The most distinctive residue of the site was an arginine, the one that in tyrosine phosphatases cradles the substrate's phosphate.

The target was a tyrosine-protein phosphatase from Gracilibacillus: MVSVKLQANSSQPVNLQGVMNFRDLGGIKTKDGRSIKKNILFRAADLTDMTTSDKAFIQKISMQTIFDYRTADEATKRPDPHLERVNYIRVSVNQETGKPAYNSLEEFMQSDTFDSFANDLLMELYKSIPVGNPSYHHLMSLLKDPERNLPLVQHCAGGRDRTGVGSMLILLTLDVEWQVIVEDFLFSNVLLDKYHSQIFEKLNGMVSEERAEKFKEQFLLQERYIDMSYQNIMQNYNSFEVFLEQEYGITAEDRKKIQDYCLK

The starting design was a three-helix minibinder of 73 residues: FSDETIEEMRQTVEALDAEVRVARKDYNALLEAGLAPDEVKRQFNEKHQGSIDARNQRFLNSPKGQAAQQFFL

Here is the predicted structure of the unmutated complex.
């Protein structure tokens, strides 16, 4: 239904039965006219409900790494399946404190915090998570040895936010045009439309229509969210090349090796 | 948002922006001094990386940052 916005220069949905938002970054074009190889870099929602045929796909392409951005609590509640010969790595993007800030979505949506910071809160979140974050440090270190670590799927719960920032870092490293990266980020709204609608339907009767609409508008991904991640990197480091080297130890030589492996 | 909350948000954003402007100015000054790239990186990080890291950690560990992570990530 909502797939009518699929673009030729975007990640390609892989038709898995039990995994939402599963896409191959292969086929995306870079600024110099090369394209990302198929079957080496994927993004996804959580893998908990992979079917037998989904697992067969993972084995067929010889997946090497599953990189899970989720908290320990999330992974415990919805564990990834065991996949033979696949290296499972979980490093949380979230700052884990041991206790939730709120006990439920309803409690949060009735709070002064929800009233006060809706759009600026997400802007600050996206500004903060790509820099100094051990999860992305680990992800990027795997890319430095692509022969050993790829094919790789990186995922969170929905495959949209934490995975979207991870995808931005990967695609910038591969020298993909910024507008293409933005469109790939926003593509999650298209692929998850039904899932998002189910979340929004649960808000009926929980809070007022006004508060539900405010949550919906903020929850849907917006270009300015991922733009804040990018702008913070560019403003603090003056270039993505400097950021790669200072933050991840990825030199120009390392980056060329990554590009030569991942691009065709 | 309440007037108090709006002012807290503005002050937080302005403080972060001011730190970014200072860091950018210092980085450009190091480049203009003709230092080798490794030395620019070392001097910049020595002065500014802790401040950048502290700024991010202040938000992410705040009640607002924890709520943002819980419900939007």
């Amino acid at each position: 239904m909502v797939s009518v916005k699929l673009q030729a220069n975007s990640s390609q949905p892989v038709n898995l039965q039990g995994v939402m938002n599963f896409r191959d970054l292969g086929g995306i074009k870079t600024k110099d006219g090369r394209s990302i190889k198929k079957n080496i870099l994927f993004r996804a929602a959580d893998l908990t409900d992979m079917t037998t045929s989904d697992k067969a796909f993972i084995q067929k392409i010889s997946m090497q790494t599953i990189f899970d951005y989720r908290t320990a609590d999330e992974a415990t509640k919805r564990p990834d399946p065991h996949l033979e010969r696949v290296n499972y790595i979980r490093v949380s993007v979230n700052q884990e404190t041991g206790k939730p800030a709120y006990n439920s979505l309803e409690e949060f949506m009735q709070s002064d915090t929800f009233d006060s910071f809706a759009n600026d809160l997400l802007m600050e979140l996206y500004k903060s998570i790509p820099v100094g974050n051990p999860s992305y440090h680990h992800l990027m270190s795997l890319l430095k040895d692509p022969e050993r670590n790829l094919p790789l799927v990186q995922h969170c719960a929905g495959g949209r936010d934490r995975t979207g920032v991870g995808s931005m870092l990967i695609l910038l490293t591969l020298d993909v045009e910024w507008q293409v990266i933005v469109e790939d980020f926003l593509f999650s709204n298209v692929l998850l439309d039904k899932y998002h609608s189910q979340i929004f339907e649960k808000l009926n009767g929980m809070v007022s229509e006004e508060r539900a609409e405010k949550f919906k508008e903020q929850f849907l991904l917006q270009e300015r969210y991922i733009d804040m991640s990018y702008q913070n990197i560019m403003q603090n480091y003056n270039s993505f090349e400097v950021f790669l080297e200072q933050e991840y130890g990825i030199t120009a030589e390392d980056r060329k090796k990554i590009q030569d492996y991942c691009l065709k | 948002f309440s007037d108090e909350t709006i002012e807290e948000m503005r002050q937080t954003v302005e403080a972060l922006d001011a730190e970014v402007r200072v860091a950018r100015k210092d980085y450009n000054a190091l480049l203009e001094a003709g230092l080798a790239p490794d030395e620019v990186k070392r001097q910049f990080n020595e002065k500014h990386q802790g401040s950048i890291d502290a700024r991010n950690q202040r938000f992410l560990n705040s009640p607002k940052g924890q709520a943002a992570q819980q419900f939007f990530l």

All structures and changes in binding were computed, not measured. Each mutant of the binder was compared with the template, the best design up to that point.

## Mutant 1

Leu60→Glu + Gln70→Glu put acids into helices 2 and 3. The starting design had no reliable placement on the target, so its contacts were unknown. The binder's predicted hold became looser. The mutant could not be placed either, leaving the loss unexplained.

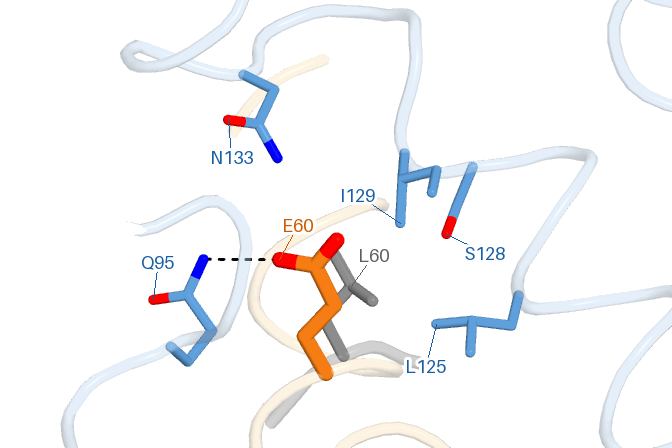
Leu60→Glu, with the old side chain in gray, the new one in orange, and target residues including Gln95, Leu125 and Ser128 in blue. In every panel, a dashed line is a polar contact in that particular model; only those that persist from model to model count as bonds in the text.

## Mutant 2

Leu16→Ala + Arg24→Lys + Gln57→Glu changed two residues in helix 1 and one in helix 2. With these installed, the design was predicted to be a roughly equivalent binder, and the template stayed. The mutant did settle into a defined position, but Ala16 only grazed target Gln235, and Lys24 and Glu57 found no lasting partner.

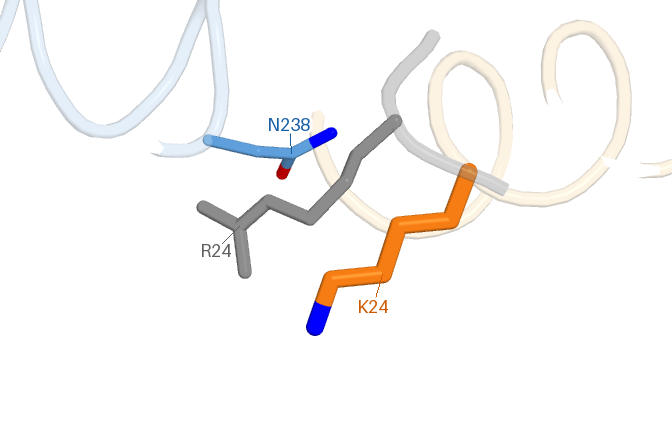
Arg24→Lys near target Asn238, with the old binder superposed on the new pose.

## Mutant 3

Arg24→Leu + Lys41→Ser + Ala68→Gln removed positive charges from helices 1 and 2 and enlarged a side chain in helix 3. Predicted affinity was reduced. There was no trustworthy complex from which to read a cause.

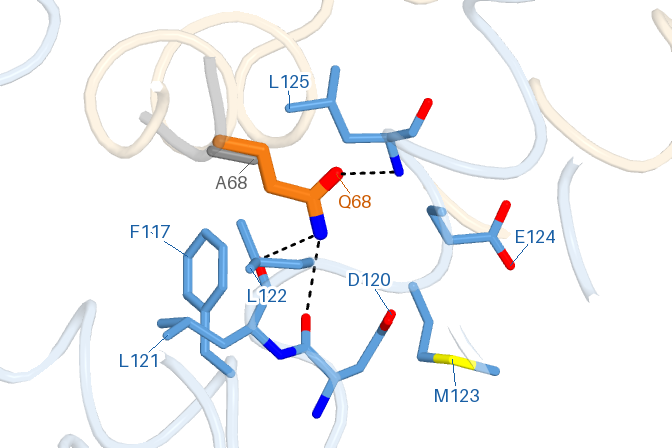
Ala68→Gln with target Phe117, Leu121 and Leu125.

## Mutant 4

Lys64→Glu + Phe71→Asn reversed a charge and removed an aromatic ring, both in helix 3. The modelled interface was plausibly less stable. The binder's position remained uncertain, and neither mutation could be singled out.

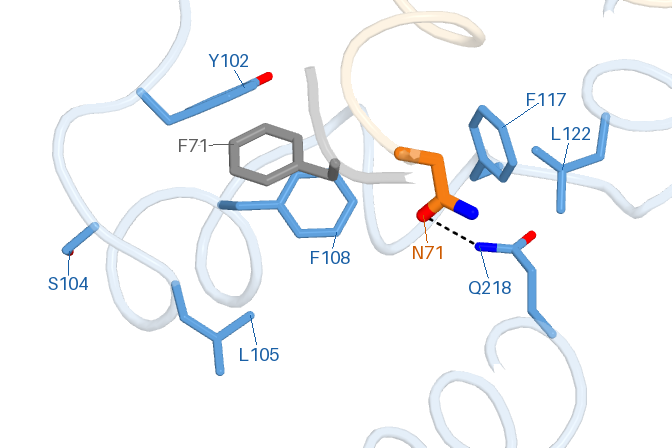
Phe71→Asn with target Tyr102, Leu105 and Phe108.

## Mutant 5

His48→Tyr exchanged an imidazole in helix 2 for a larger phenol. It hardly moved predicted binding and was not kept. Neither design docked convincingly, so there were no contacts to compare.

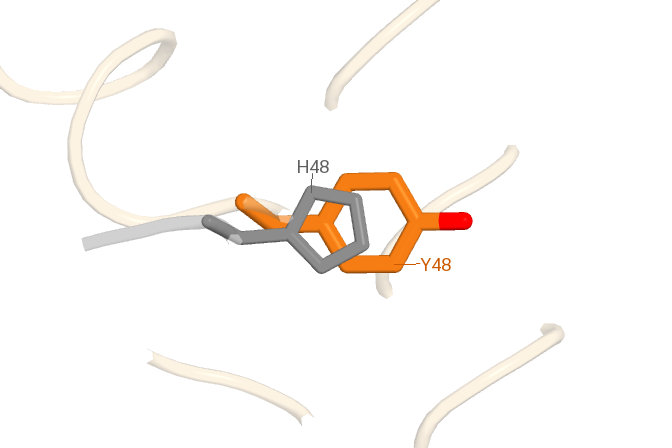
His48→Tyr, with no target residue near enough to draw.

## Mutant 6

Asp17→Glu + Asn56→Asp + Leu60→Ala lengthened an acid in helix 1, while adding a charge and trimming a leucine in helix 2. When these were introduced, the computed complex was weaker. Again no dependable structure offered an explanation.

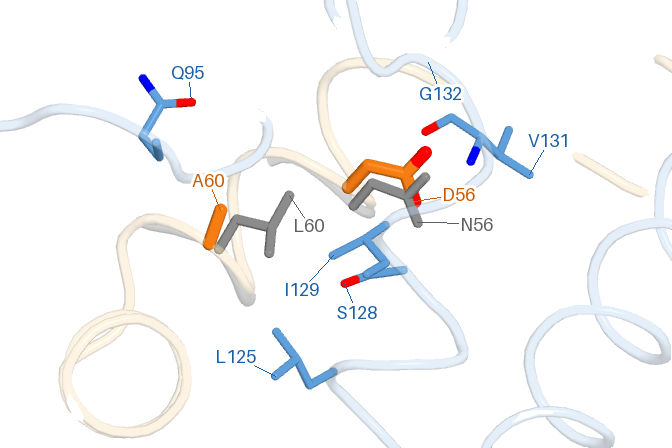
Asn56→Asp + Leu60→Ala with target Gln95, Leu125, Ser128 and Val131.

## Mutant 7

Pro37→Thr replaced a proline in the loop between helices 1 and 2. The predicted hold on the target was tighter, and this mutant became the template. The binder now had a well-defined position, although Thr37 made no persistent contact. The effect was presumably indirect: a less constrained loop may have let the helices sit better.

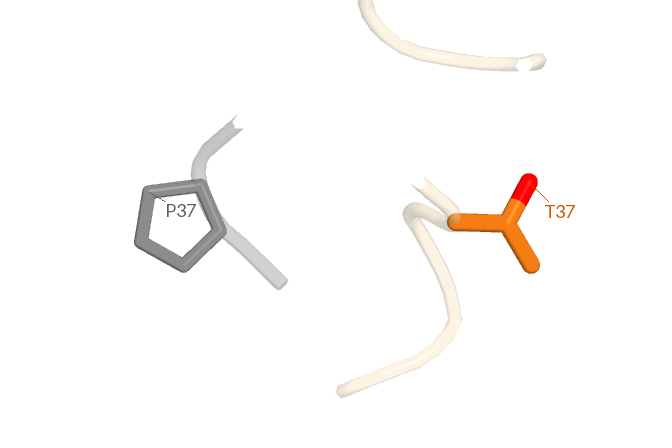
Pro37→Thr, with the old binder superposed on the new pose and no target residue near enough to draw.

## Mutant 8

In Glu46→Arg + Asn56→Leu + Phe71→Glu, the old Glu46 had no regular partner. Asn56 had hydrogen-bonded to the backbone of target Ser128 and Val131, and Phe71 had lain against target Tyr102, Ser104, Leu105 and Phe108. The mutant was predicted to be a far inferior binder. It no longer docked reliably. Putting a carboxylate against a largely hydrophobic patch and removing the amide's hydrogen bonds could both have contributed.

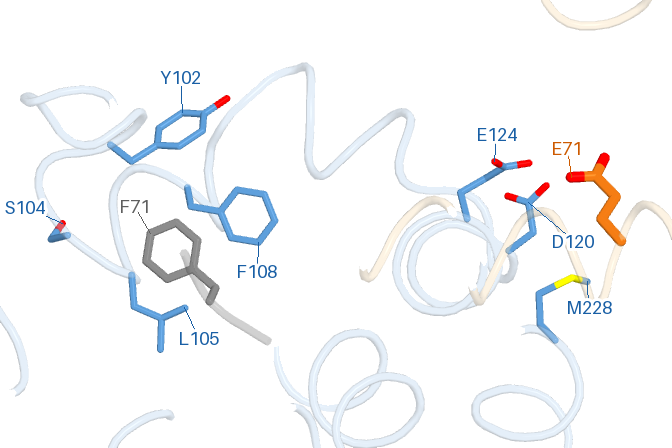
Phe71→Glu superposed on the earlier pose, with target Tyr102, Leu105 and Phe108.

## Mutant 9

Asn28→Gln + Glu46→Gln + Gln70→Ala altered all three helices. Asn28 had hydrogen-bonded to target Asn238, and Glu46 had been free. Gln70 had rested on target Pro100 and Tyr102, bonding to the backbone of Ala101 and Tyr102. Computed affinity fell. None of the new residues held a contact. A methyl group cannot replace an amide's hydrogen bonds, so Ala70 was a likely culprit, though Gln28 also lost a bond.

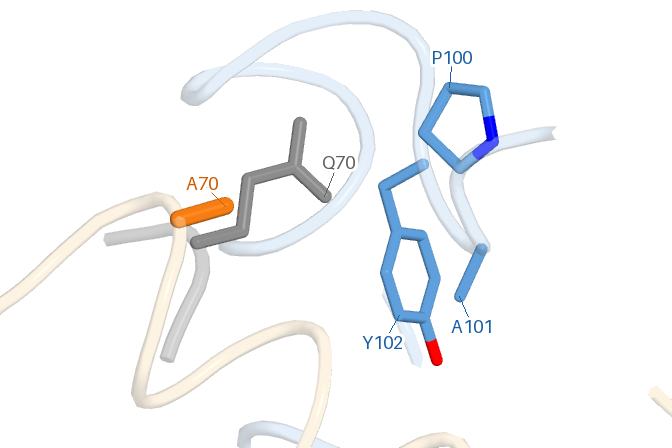
Gln70→Ala with target Pro100, Ala101 and Tyr102.

## Mutant 10

Ala67→Glu + Leu73→Tyr enlarged two nonpolar residues. Ala67 had sat against target Tyr102 and Phe108. The terminal Leu73 had touched target Leu125, Asp161 and Arg162, the site's signature arginine, to which its backbone also hydrogen-bonded. The predicted interface looked less stable.

The binder shifted: Glu67 bonded to target Thr113, and Tyr73 moved to target Ala157, Gly158, Arg160, Tyr195 and Phe219. Binder Arg10 gained salt bridges while Asp17 and Arg55 lost theirs. One or both larger side chains probably did not fit the original arrangement.

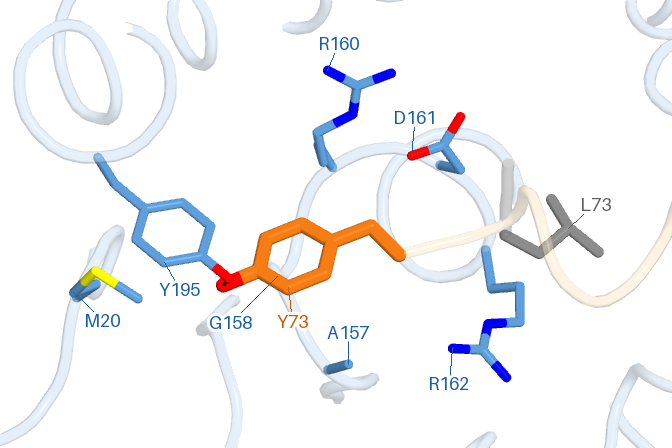
Leu73→Tyr with target Gly158, Arg160, Arg162 and Tyr195.

## Mutant 11

Before Asp17→Thr + Asp53→Thr + Phe72→Leu, Asp17 had formed a salt bridge with target Lys127, and Asp53 had brushed target Gly132. Phe72 had nestled among target Phe108, Phe117, Leu122, Phe215, Gln218 and Phe219. The combination impaired predicted binding. Thr53 still brushed the glycine, but the salt bridge was gone, and Leu72 lay against target Leu125, Asp161 and Arg162 instead. Vacating the aromatic pocket and losing the charge pair were both plausible costs.

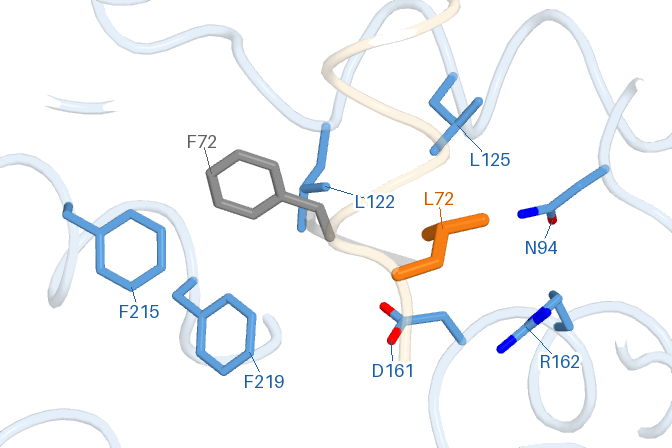
Phe72→Leu with target Leu125, Arg162, Phe215 and Phe219.

## Mutant 12

Arg24→Ser + Phe71→Tyr shortened an arginine that had leaned on target Gln235 and Asn236, bonding to the former's backbone, and added a hydroxyl to the ring on the target's Tyr102 patch. The modelled complex was weaker. Ser24 bonded to the backbone of target Asn236, and Tyr71 to that of target Ser104 and Leu105. However, the ring left Tyr102, and binder Phe59 and Phe72 lost target Leu121 and Phe117, respectively. The new hydrogen bonds apparently did not repay the lost packing.

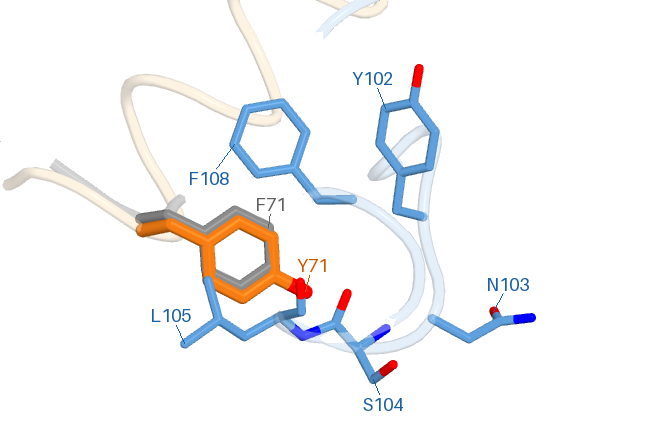
Phe71→Tyr with target Tyr102, Ser104, Leu105 and Phe108.

## Mutant 13

Of the residues changed by Asp17→Glu + His48→Tyr + Gly65→Ile, only Asp17 had held a contact, its salt bridge to target Lys127. The predicted hold became far tighter, and this mutant took over as template.

Tyr48 lay on target Val131 and hydrogen-bonded to target Glu247 and the Gly132 backbone. Ile65 covered target Leu121 and Leu125, whereas Glu17 merely skimmed target Asn236. Binder Arg21 also engaged that asparagine. New hydrophobic burial, the tyrosine's bonds and a helix 3 stiffened by losing glycine could all have helped. No mutation could take sole credit, and His48→Tyr alone had done little in the starting design.

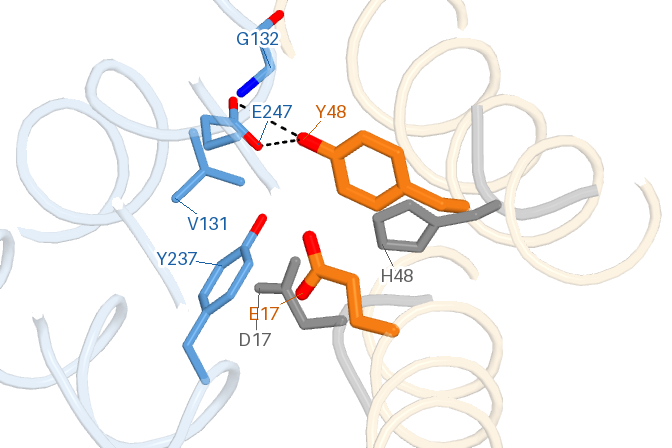
His48→Tyr + Asp17→Glu with target Val131, Gly132, Tyr237 and Glu247, the old binder superposed on the new pose.

## Mutant 14

In Tyr27→His + Lys64→Phe + Gln69→Asn, the old Tyr27 had only just reached target Gln246. Lys64 had stretched along target Thr113 and Leu121 and bonded to Ser116. Gln69 had contacted target Asn94 and Leu125 and bonded to the Gln95 backbone. The result was predicted to be a much poorer binder. No credible placement survived. Phenylalanine cannot supply lysine's hydrogen bond, and the shorter Asn69 may have fallen short of its partners.

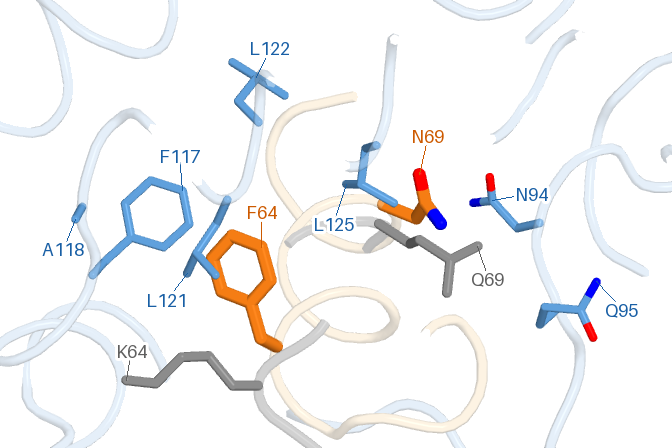
Lys64→Phe + Gln69→Asn superposed on the earlier pose, with target Asn94, Gln95, Leu121 and Leu125.

## Mutant 15

Asn28→Thr replaced a helix 1 amide that in this template hydrogen-bonded to target Gln246. Predicted affinity was essentially unchanged, and the template stayed. Thr28 bonded to the same glutamine, suggesting that a hydroxyl served about as well as an amide.

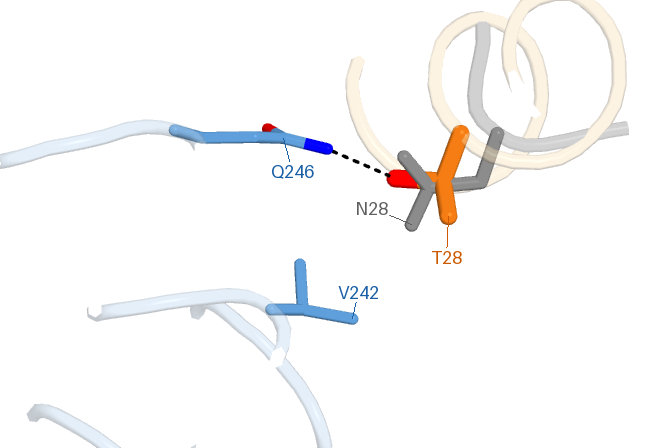
Asn28→Thr with target Val242 and Gln246.

## Mutant 16

Ala54→Phe + Leu60→Lys changed helix 2, where Ala54 had no stable contact and Leu60 had rested against target Gln95. The modelled interface was plausibly more stable, and both mutations were kept.

Phe54 found no partner, and Lys60 stayed against the glutamine, which binder Phe59 now touched too. Binder Glu17 and Arg58 gained salt bridges to target Lys127 and Glu124, respectively, while a few other contacts lapsed. Lysine may have suited this polar target loop, which includes Glu96, better than leucine or the glutamate and alanine tried earlier, but its effect was never isolated.

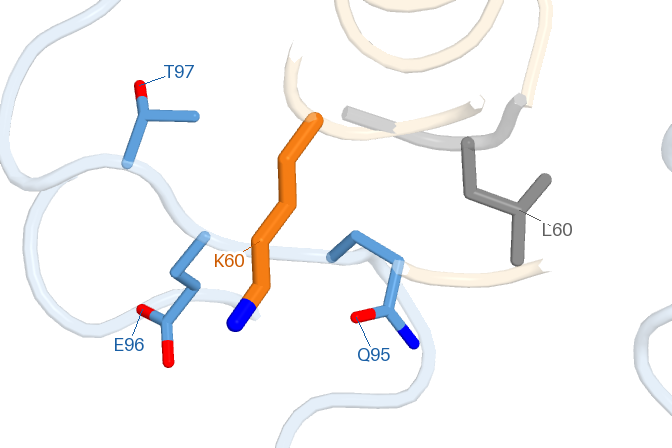
Leu60→Lys with target Gln95, Glu96 and Thr97, the old binder superposed on the new pose.

## What the predictions favored

The best design was mutant 16, predicted to bind far better than the start and carrying Asp17→Glu + Pro37→Thr + His48→Tyr + Ala54→Phe + Leu60→Lys + Gly65→Ile.

Its sequence was: FSDETIEEMRQTVEALEAEVRVARKDYNALLEAGLATDEVKRQFNEKYQGSIDFRNQRFKNSPKIQAAQQFFL

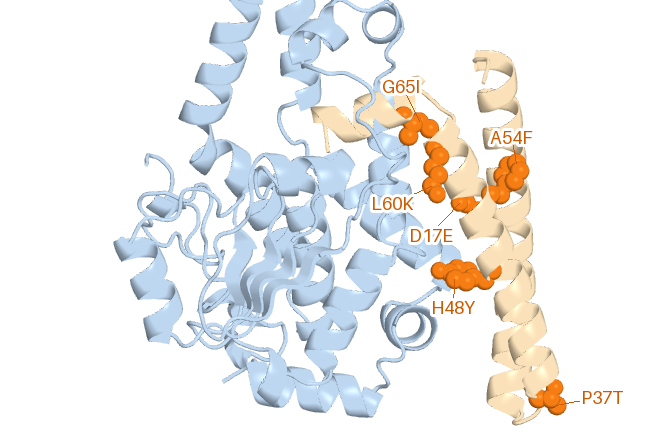
The final complex, with the target pale blue, the binder pale orange and side chains that differ from the start as orange spheres.

Most mutations came in groups, so preferences at single positions remained inferences. The predictions favored a hydrophobic end to the binder: Phe71 on target Tyr102, Leu105 and Phe108, Phe72 in the phenylalanine-rich pocket, and Leu73 against target Arg162. Earlier in helix 3, they favored small residues at 67 and 68, and long hydrogen-bonding ones at 64, 69 and 70.

In helix 2, they favored Tyr48 reaching target Glu247, Phe59 on target Leu125, Arg58 opposite target Glu124, and Asn56 and Lys60 at target Gln95. Helix 1 contributed polar contacts through an acid at 17, arginines at 21 and 24, and either asparagine or threonine at 28. Thr37 appeared to help from outside the interface, and Ile65 arrived with the largest gain, though it was not among the final contacts.

The predictions disfavored mutants that put acids in helix 3, shortened its glutamines, or replaced Phe71 or Phe72, even with residues as similar as tyrosine or leucine.